Engineer: The target is an invasion-associated locus B family protein: MSILPARTFLTGLGAVAFAIATLPAGAQQTSPARSTHGAWSIICDIPAGATGEQCVMMQNVVAEDRPEVGLSVVVLKTADNKAEILRVLAPLGVLLPNGLGLNVDGKDIGRAYFVRCFQDGCYAEVILEEPLLETLKTGTSATFIVFQTPEEGIGIPVDLKGFGEGFAALP

The starting nanobody binder, numbered sequentially, is: EVQLVESGGGLVQPGRSLTLSCAASGSTFGLAWNGWYRQAPGKQRELVAAILGFFIQDADSVKGRFTISRDNAKNSIYLQMNSLRPEDTALYYCARRDLLNIDLDYWGQGTQVTVSS

The two are predicted to dock like this:
Amino acid sequence: MSILPARTFLTGLGAVAFAIATLPAGAQQTSPARSTHGAWSIICDIPAGATGEQCVMMQNVVAEDRPEVGLSVVVLKTADNKAEILRVLAPLGVLLPNGLGLNVDGKDIGRAYFVRCFQDGCYAEVILEEPLLETLKTGTSATFIVFQTPEEGIGIPVDLKGFGEGFAALP
Amino acid sequence: EVQLVESGGGLVQPGRSLTLSCAASGSTFGLAWNGWYRQAPGKQRELVAAILGFFIQDADSVKGRFTISRDNAKNSIYLQMNSLRPEDTALYYCARRDLLNIDLDYWGQGTQVTVSS
């Protein structure tokens, strides 16, 4: 219950005088998380026509010295519940052949390759097999590396605090 | 099936404001990348602003002037456009990309925004 927003709660309708001139975007409104585990959030929804709830676990991050370079990191289960996927949305303009590098606690884990680019960005995916899953559950921090040139990568840190708890809570 | 319907476009003078609305039916916003795109004559379609989970992304050309927002109760997203310029003239589309199956996207018909004296 923050004061932040005197403008966001009460001014919606309330007292006459609020000029209303600002429907300011105090409205960086996002969907509320079902739960939060450290740096990871579980977000769920029941799509129209679906028989059940669907959930993902996610974290949005930016590069420390380049806040215009951001990633959406998403963990999801396939519809048949037989696999778990790590999916990363990266900005347009990255080098596709270099893929998306991953480092966990200083160790080079490898690269995932981009599968598709759309107008919202480029998606890279990897299946979370047991060794990779254990690495993420027991690690402290991850760094994803996107490349602008073959020689120059930009590291984007991702906090692994709460990854194991969030993954266990993912239905 | 998902349907997206934009409204709120029109002819406005430079410096004025306009609010676009996109009403969605067929699903909610929780597991989708939702956003506004625009296409000016002779140009490629470009992202204006989008929401994915907690993340909001704005194009540099509109940063500080345009604001995306969402009202989950009305299953709608909005684009508040302030300080409009002639170069903002374009057909504005609401779009949604499914987070679970990224091959599925949905687009509205578009609403025209024209900024001129």

Analyst: All structures and binding effects here are computed, not measured.

Engineer: Suppose the binder takes Phe29Ser+Gly30Asp+Arg97Ile. Is that an upgrade?

Analyst: No, a large predicted downgrade, with no reliable pose. The binder's CDR3 loses Arg97, which salt-bridges to target Asp120 and rests against Phe118 and Tyr123. Isoleucine cannot pair charges, though the other substitutions may share the blame.

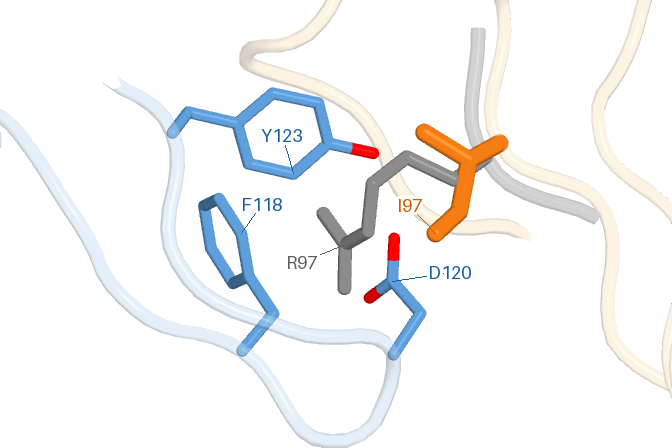
Arg97Ile on the earlier pose, old side chain gray and new orange, with target Phe118, Asp120 and Tyr123 blue. In every panel, a dashed line is a polar contact in that particular model; a bond that most other predictions lack is treated as absent in the text.

Engineer: Is the Phe29Leu+Gln57Arg mutant worse at binding than the start?

Analyst: No, it's predicted to be far better, and becomes the working design. In CDR2, Gln57 has no steady contact, whereas the longer arginine reaches target Leu89 and hydrogen-bonds to Asp120's backbone. Binder position 29 grazes the target either way, but the two effects aren't separated.

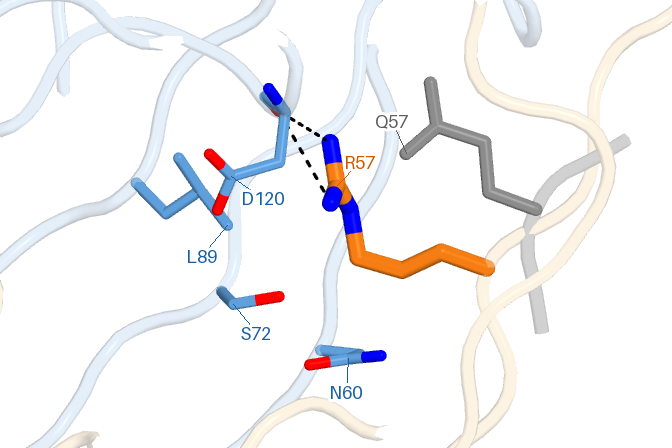
Gln57Arg with target Leu89 and Asp120.

Engineer: Judge Arg57Ile+Leu100Gln+Ile102Val: does binding drop?

Analyst: Yes, predicted binding drops steeply, leaving no credible pose. The new arginine goes, a polar group replaces leucine against target Leu76, and valine offers less surface to target Phe118 and Tyr123. Any of these could hurt.

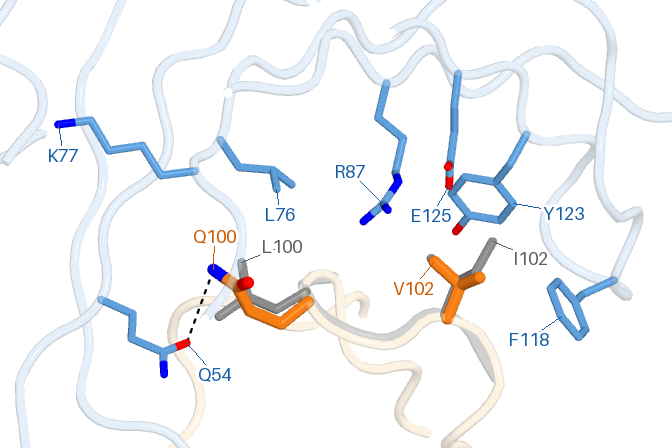
Leu100Gln+Ile102Val with target Leu76, Phe118 and Tyr123.

Engineer: How does Thr28His+Gly30His+Ile56Phe alter the interaction?

Analyst: The modelled interaction is greatly diminished, and the binder's placement is uncertain. In CDR1, Thr28 and Gly30 hydrogen-bond to target Ile46 and Asp45, where rings may not fit. Binder Ile56 has only marginal contact to lose.

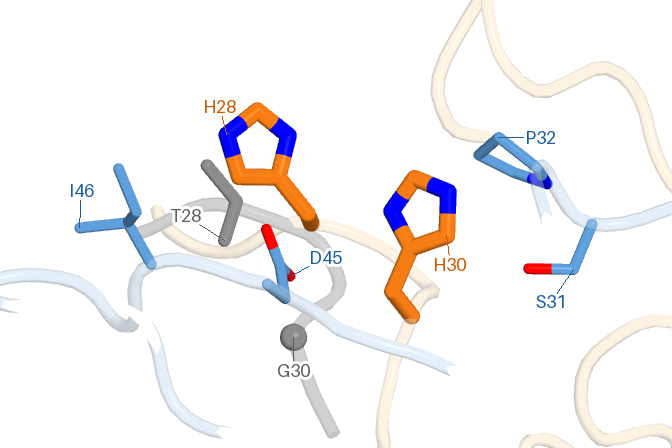
Thr28His+Gly30His with target Asp45 and Ile46.

Engineer: Can Thr28Ser+Gly30Arg out-bind the working design?

Analyst: No, it's predicted to fall short. Both new residues contact target Asp45, but binder Gly30's backbone bond to it disappears. The pose shifts, losing packing against target Ile43, Cys55 and Met58.

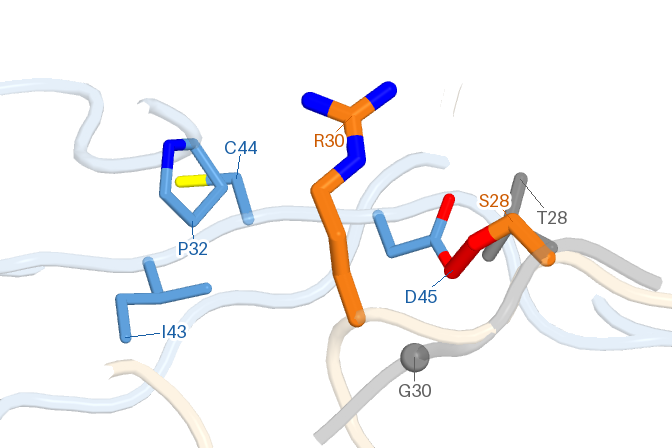
Thr28Ser+Gly30Arg with target Ile43 and Asp45, the old binder overlaid on the new pose.

Engineer: Would swapping in Leu31Ile+Trp33Ile+Phe55Leu be an upgrade?

Analyst: Yes, a large predicted upgrade, and all three are kept. The binder resettles with Ile31 against target Asp45, Cys55 and Val56, Ile33 against target Asp120, and Leu55 along target Asn60 and Gly70 to Ser72. Its framework gains backbone hydrogen bonds to target Gln119. Shedding two aromatics may let it sit better on these strands.

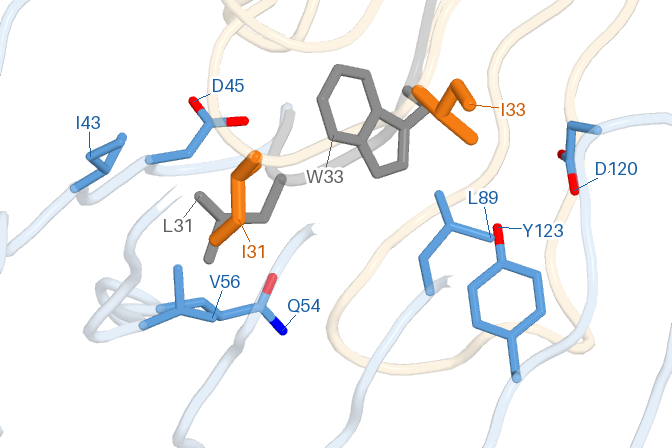
Leu31Ile+Trp33Ile with target Asp45, Val56 and Asp120.

Engineer: Is Gly26Met+Ile33Leu+Arg96Ile worse than the working design?

Analyst: Yes, far worse in the predictions. Binder Leu33 still meets target Asp120, but Arg96's salt bridge to target Asp45 and Gly26's backbone bond to target Ala48 vanish as the pose moves. Methionine's packing apparently cannot compensate.

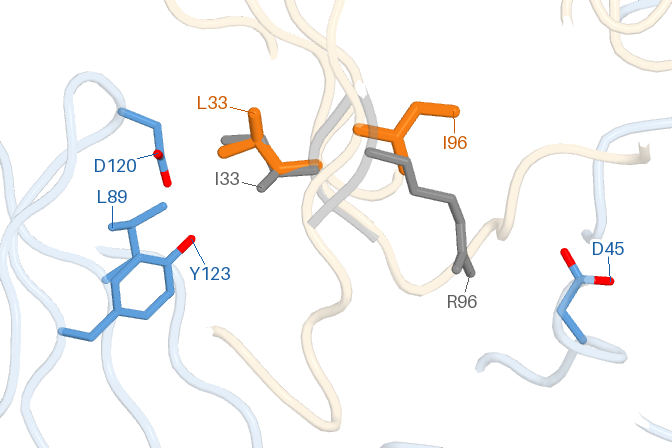
Ile33Leu+Arg96Ile with target Asp45 and Asp120.

Engineer: Does binding drop with Ser27Arg+Arg57Tyr+Asp103Phe?

Analyst: Yes, computed binding drops. Binder Arg27 gains a salt bridge to target Asp45, but Phe103 trades one with target Arg116 for packing. Binder Tyr57 also loses arginine's hydrogen bonds to the target backbone at Gly70 and Asp120.

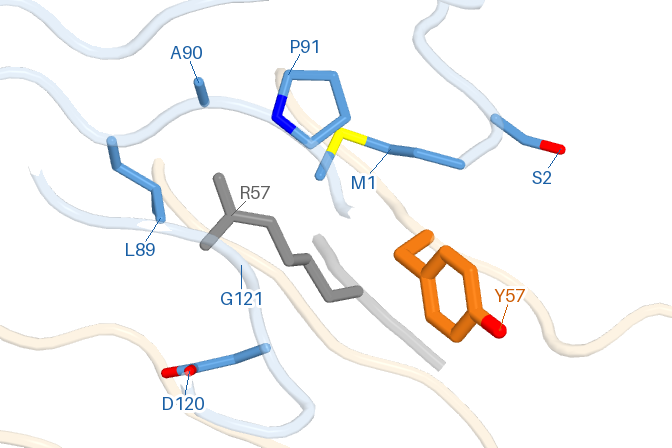
Arg57Tyr with target Pro91 and Asp120.

Engineer: State how Thr28Ser+Asp98Ser+Leu100Ile alters the interaction.

Analyst: The predicted interaction is enhanced, making this the working design. Local contacts don't explain why: binder Ser28 and Ile100 keep their backbone bonds but pack less, and position 98 has no steady partner. Elsewhere, framework Asn72 gains a hydrogen bond to target Gln29.

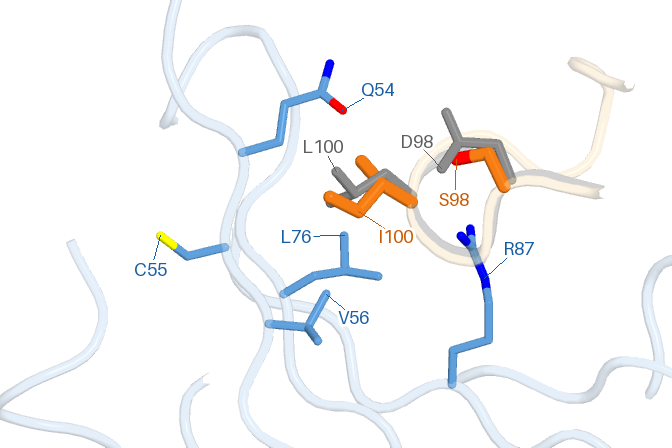
Asp98Ser+Leu100Ile with target Gln54, Val56 and Arg87.

Engineer: Can Gly30Tyr+Ile31Asn+Arg97Phe out-bind that design?

Analyst: No, it's expected to fall far short, with no dependable pose. Binder Arg97's salt bridge is removed, a polar residue replaces isoleucine against target Ile43 and Val56, and tyrosine may crowd target Ser31.

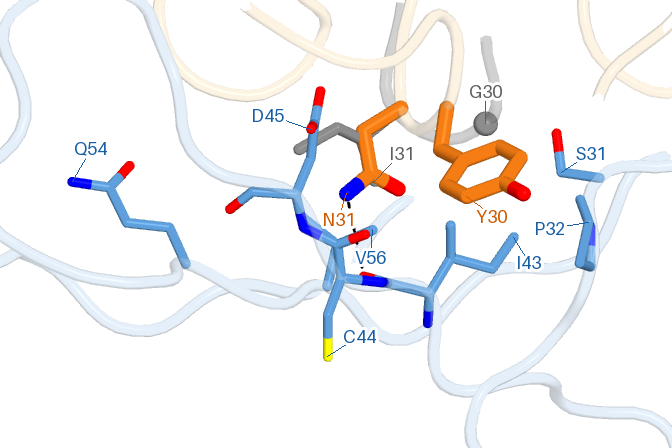
Gly30Tyr+Ile31Asn with target Ser31, Ile43 and Val56.

Engineer: Suppose Gly30Arg+Gly53Asn+Ser98Asp goes in. An upgrade?

Analyst: No, a predicted downgrade. Binder Arg30 gains contacts along target Ile43 to Asp45, but hydrogen bonds from binder Gly30 and Asn72 to target Gln29 through Ser31 are lost. Binder positions 53 and 98 make little or no contact either way.

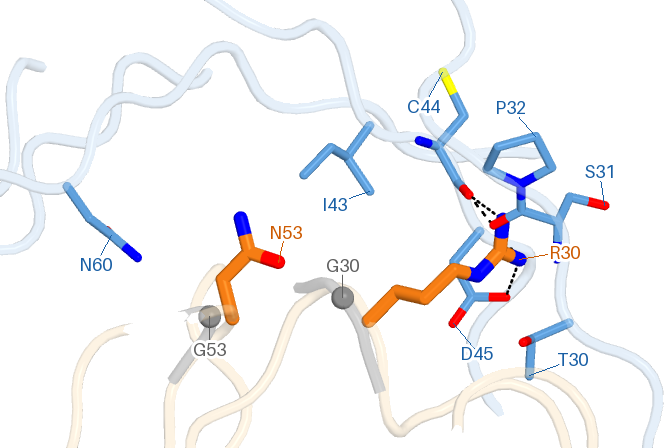
Gly30Arg+Gly53Asn with target Ser31, Cys44 and Asn60.

Engineer: Is the Ile102Leu+Asp105Gly mutant worse at binding?

Analyst: No, it's predicted to be comparable, so the working design stays. Leucine keeps the packing against target Arg87, Phe118 and Tyr123, though not Arg116, and binder position 105 has no steady contact.

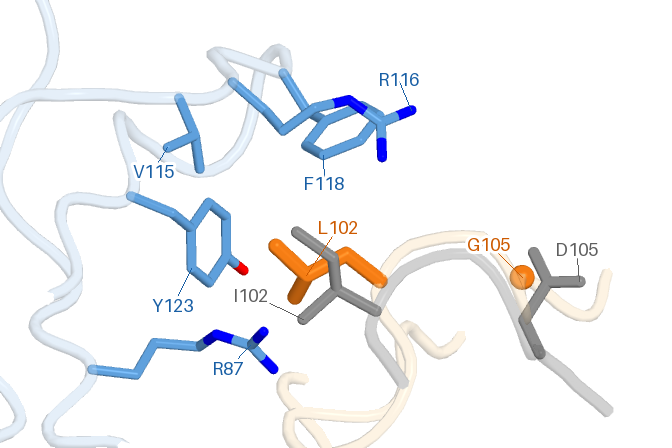
Ile102Leu+Asp105Gly with target Arg87, Phe118 and Tyr123.

Engineer: Judge Ser27Arg+Phe54Leu+Ile100Met: does binding drop?

Analyst: Yes, modelled binding drops. The binder loses Ser27's hydrogen bond to target Asp45, and Leu54 touches target Thr30 instead of Asn60. Binder Met100 reaches target Leu76 but gives up Val56 and the backbone bond to Arg87.

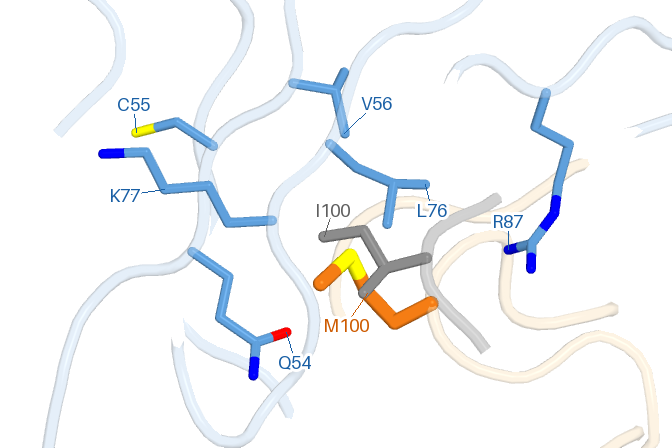
Ile100Met with target Val56, Leu76 and Arg87.

Engineer: What does Ser28Thr+Leu29Val+Ile100Val do to the interaction?

Analyst: It leaves the predicted interaction essentially unaltered and isn't kept. Binder Val100 no longer reaches target Val56, but these conservative substitutions preserve the backbone bonds to target Asp45 and Arg87.

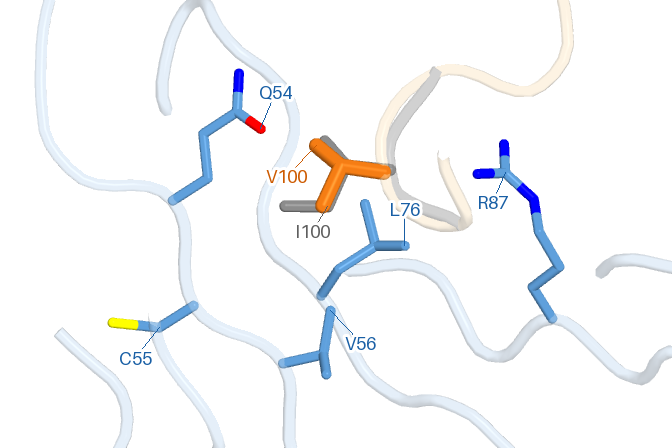
Ile100Val with target Gln54, Val56 and Arg87.

Engineer: Can Ser27Asp+Ile100Leu+Ile102Gln out-bind the working design?

Analyst: No, its computed binding falls short. Binder Leu100 keeps isoleucine's contacts and Gln102 adds a hydrogen bond to target Arg87, but CDR1 loses its bonds to target Asp45 and Ala48. The new aspartate may be repelled by Asp45.

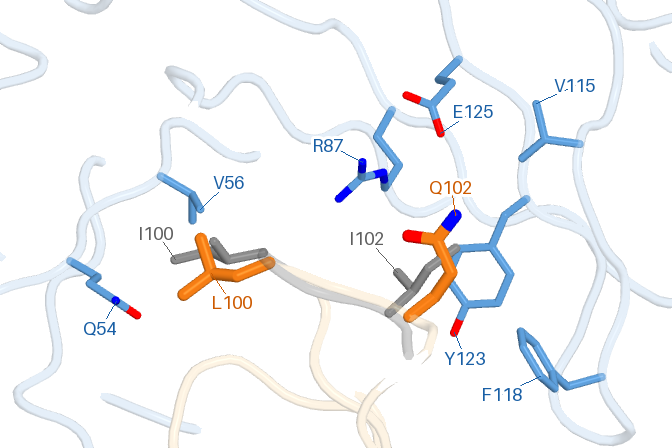
Ile100Leu+Ile102Gln with target Val56, Arg87 and Phe118.

Engineer: Would Gly30Arg+Ile33Gln+Phe54Thr be an upgrade?

Analyst: No, a predicted downgrade. Binder Gln33 still meets target Asp120, but Arg30 exchanges the backbone bond to target Ser31 for packing against Ile43. The binder's smaller Thr54 only brushes target Asn60, where phenylalanine packs.

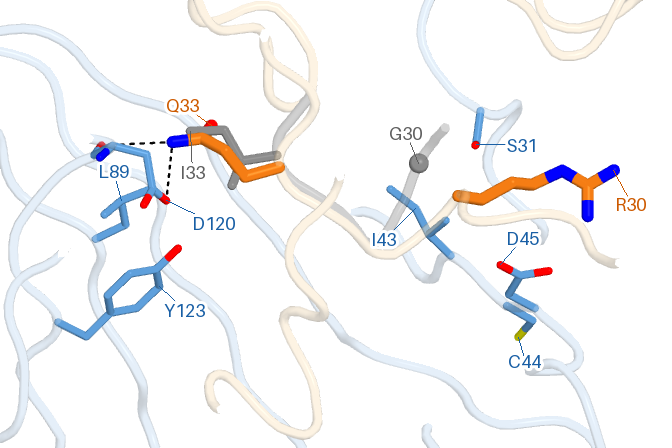
Gly30Arg+Ile33Gln with target Ser31, Ile43 and Asp120.

Engineer: Is Arg57Gln+Ile100His+Asn101Gly worse than the working design?

Analyst: Yes, predicted to be far worse, without a trustworthy pose. Binder Arg57 and Asn101 only graze the target in the working design, while Ile100 lies against target Gln54 and Val56. Histidine may fit poorly there, though its effect isn't isolated.

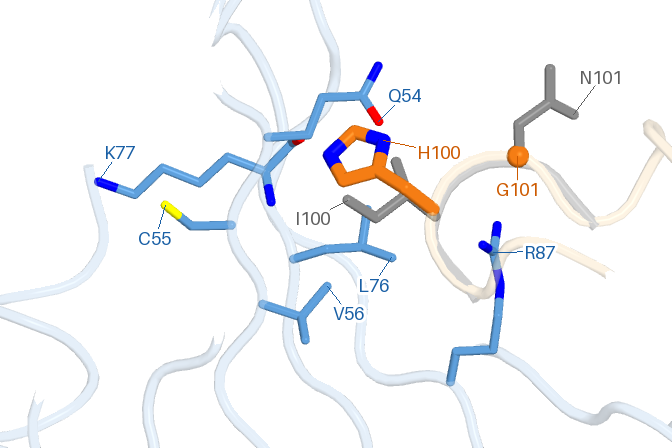
Ile100His+Asn101Gly with target Gln54, Val56 and Arg87.

Engineer: Which design is best overall?

Analyst: The one combining Phe29Leu+Gln57Arg, Leu31Ile+Trp33Ile+Phe55Leu and Thr28Ser+Asp98Ser+Leu100Ile. It has a confidently modelled interface and far better predicted binding than the start: EVQLVESGGGLVQPGRSLTLSCAASGSSLGIAINGWYRQAPGKQRELVAAILGFLIRDADSVKGRFTISRDNAKNSIYLQMNSLRPEDTALYYCARRSLINIDLDYWGQGTQVTVSS

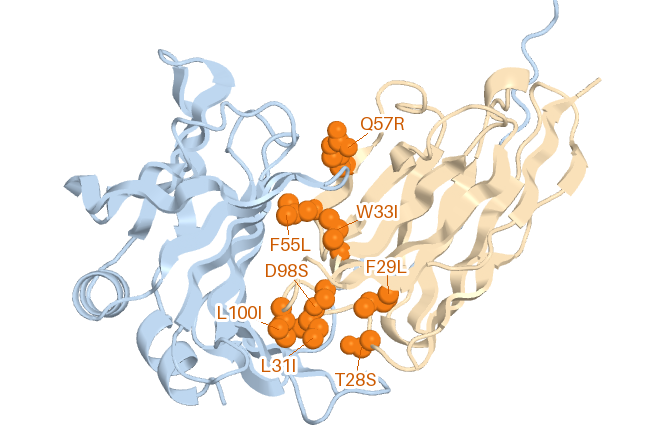
The final complex, target pale blue and binder pale orange, with side chains changed from the start as orange spheres.

Engineer: What does this target want from a binder?

Analyst: Substitutions come in groups, so individual preferences are inferences. In CDR3, the predictions favor Arg97 and Asp103, pairing with target Asp120 and Arg116. They also favor branched hydrophobic residues at binder 100 and 102, facing target Gln54, Val56, Phe118 and Tyr123, with the loop's backbone bonded to target Arg87.

Elsewhere on the binder, they favor aliphatic residues at 31, 33 and 55, phenylalanine at 54, and arginine at 57, although its final contact is slight. Small residues at 26, 27, 28 and 30 hydrogen-bond to target Ala48, Asp45 and Ser31, while the framework holds target Gln119.

The predictions argue against bulk at binder 30, charge at 27, polar side chains at 100, and hydrophobic replacements for Arg96, Arg97 or Asp103.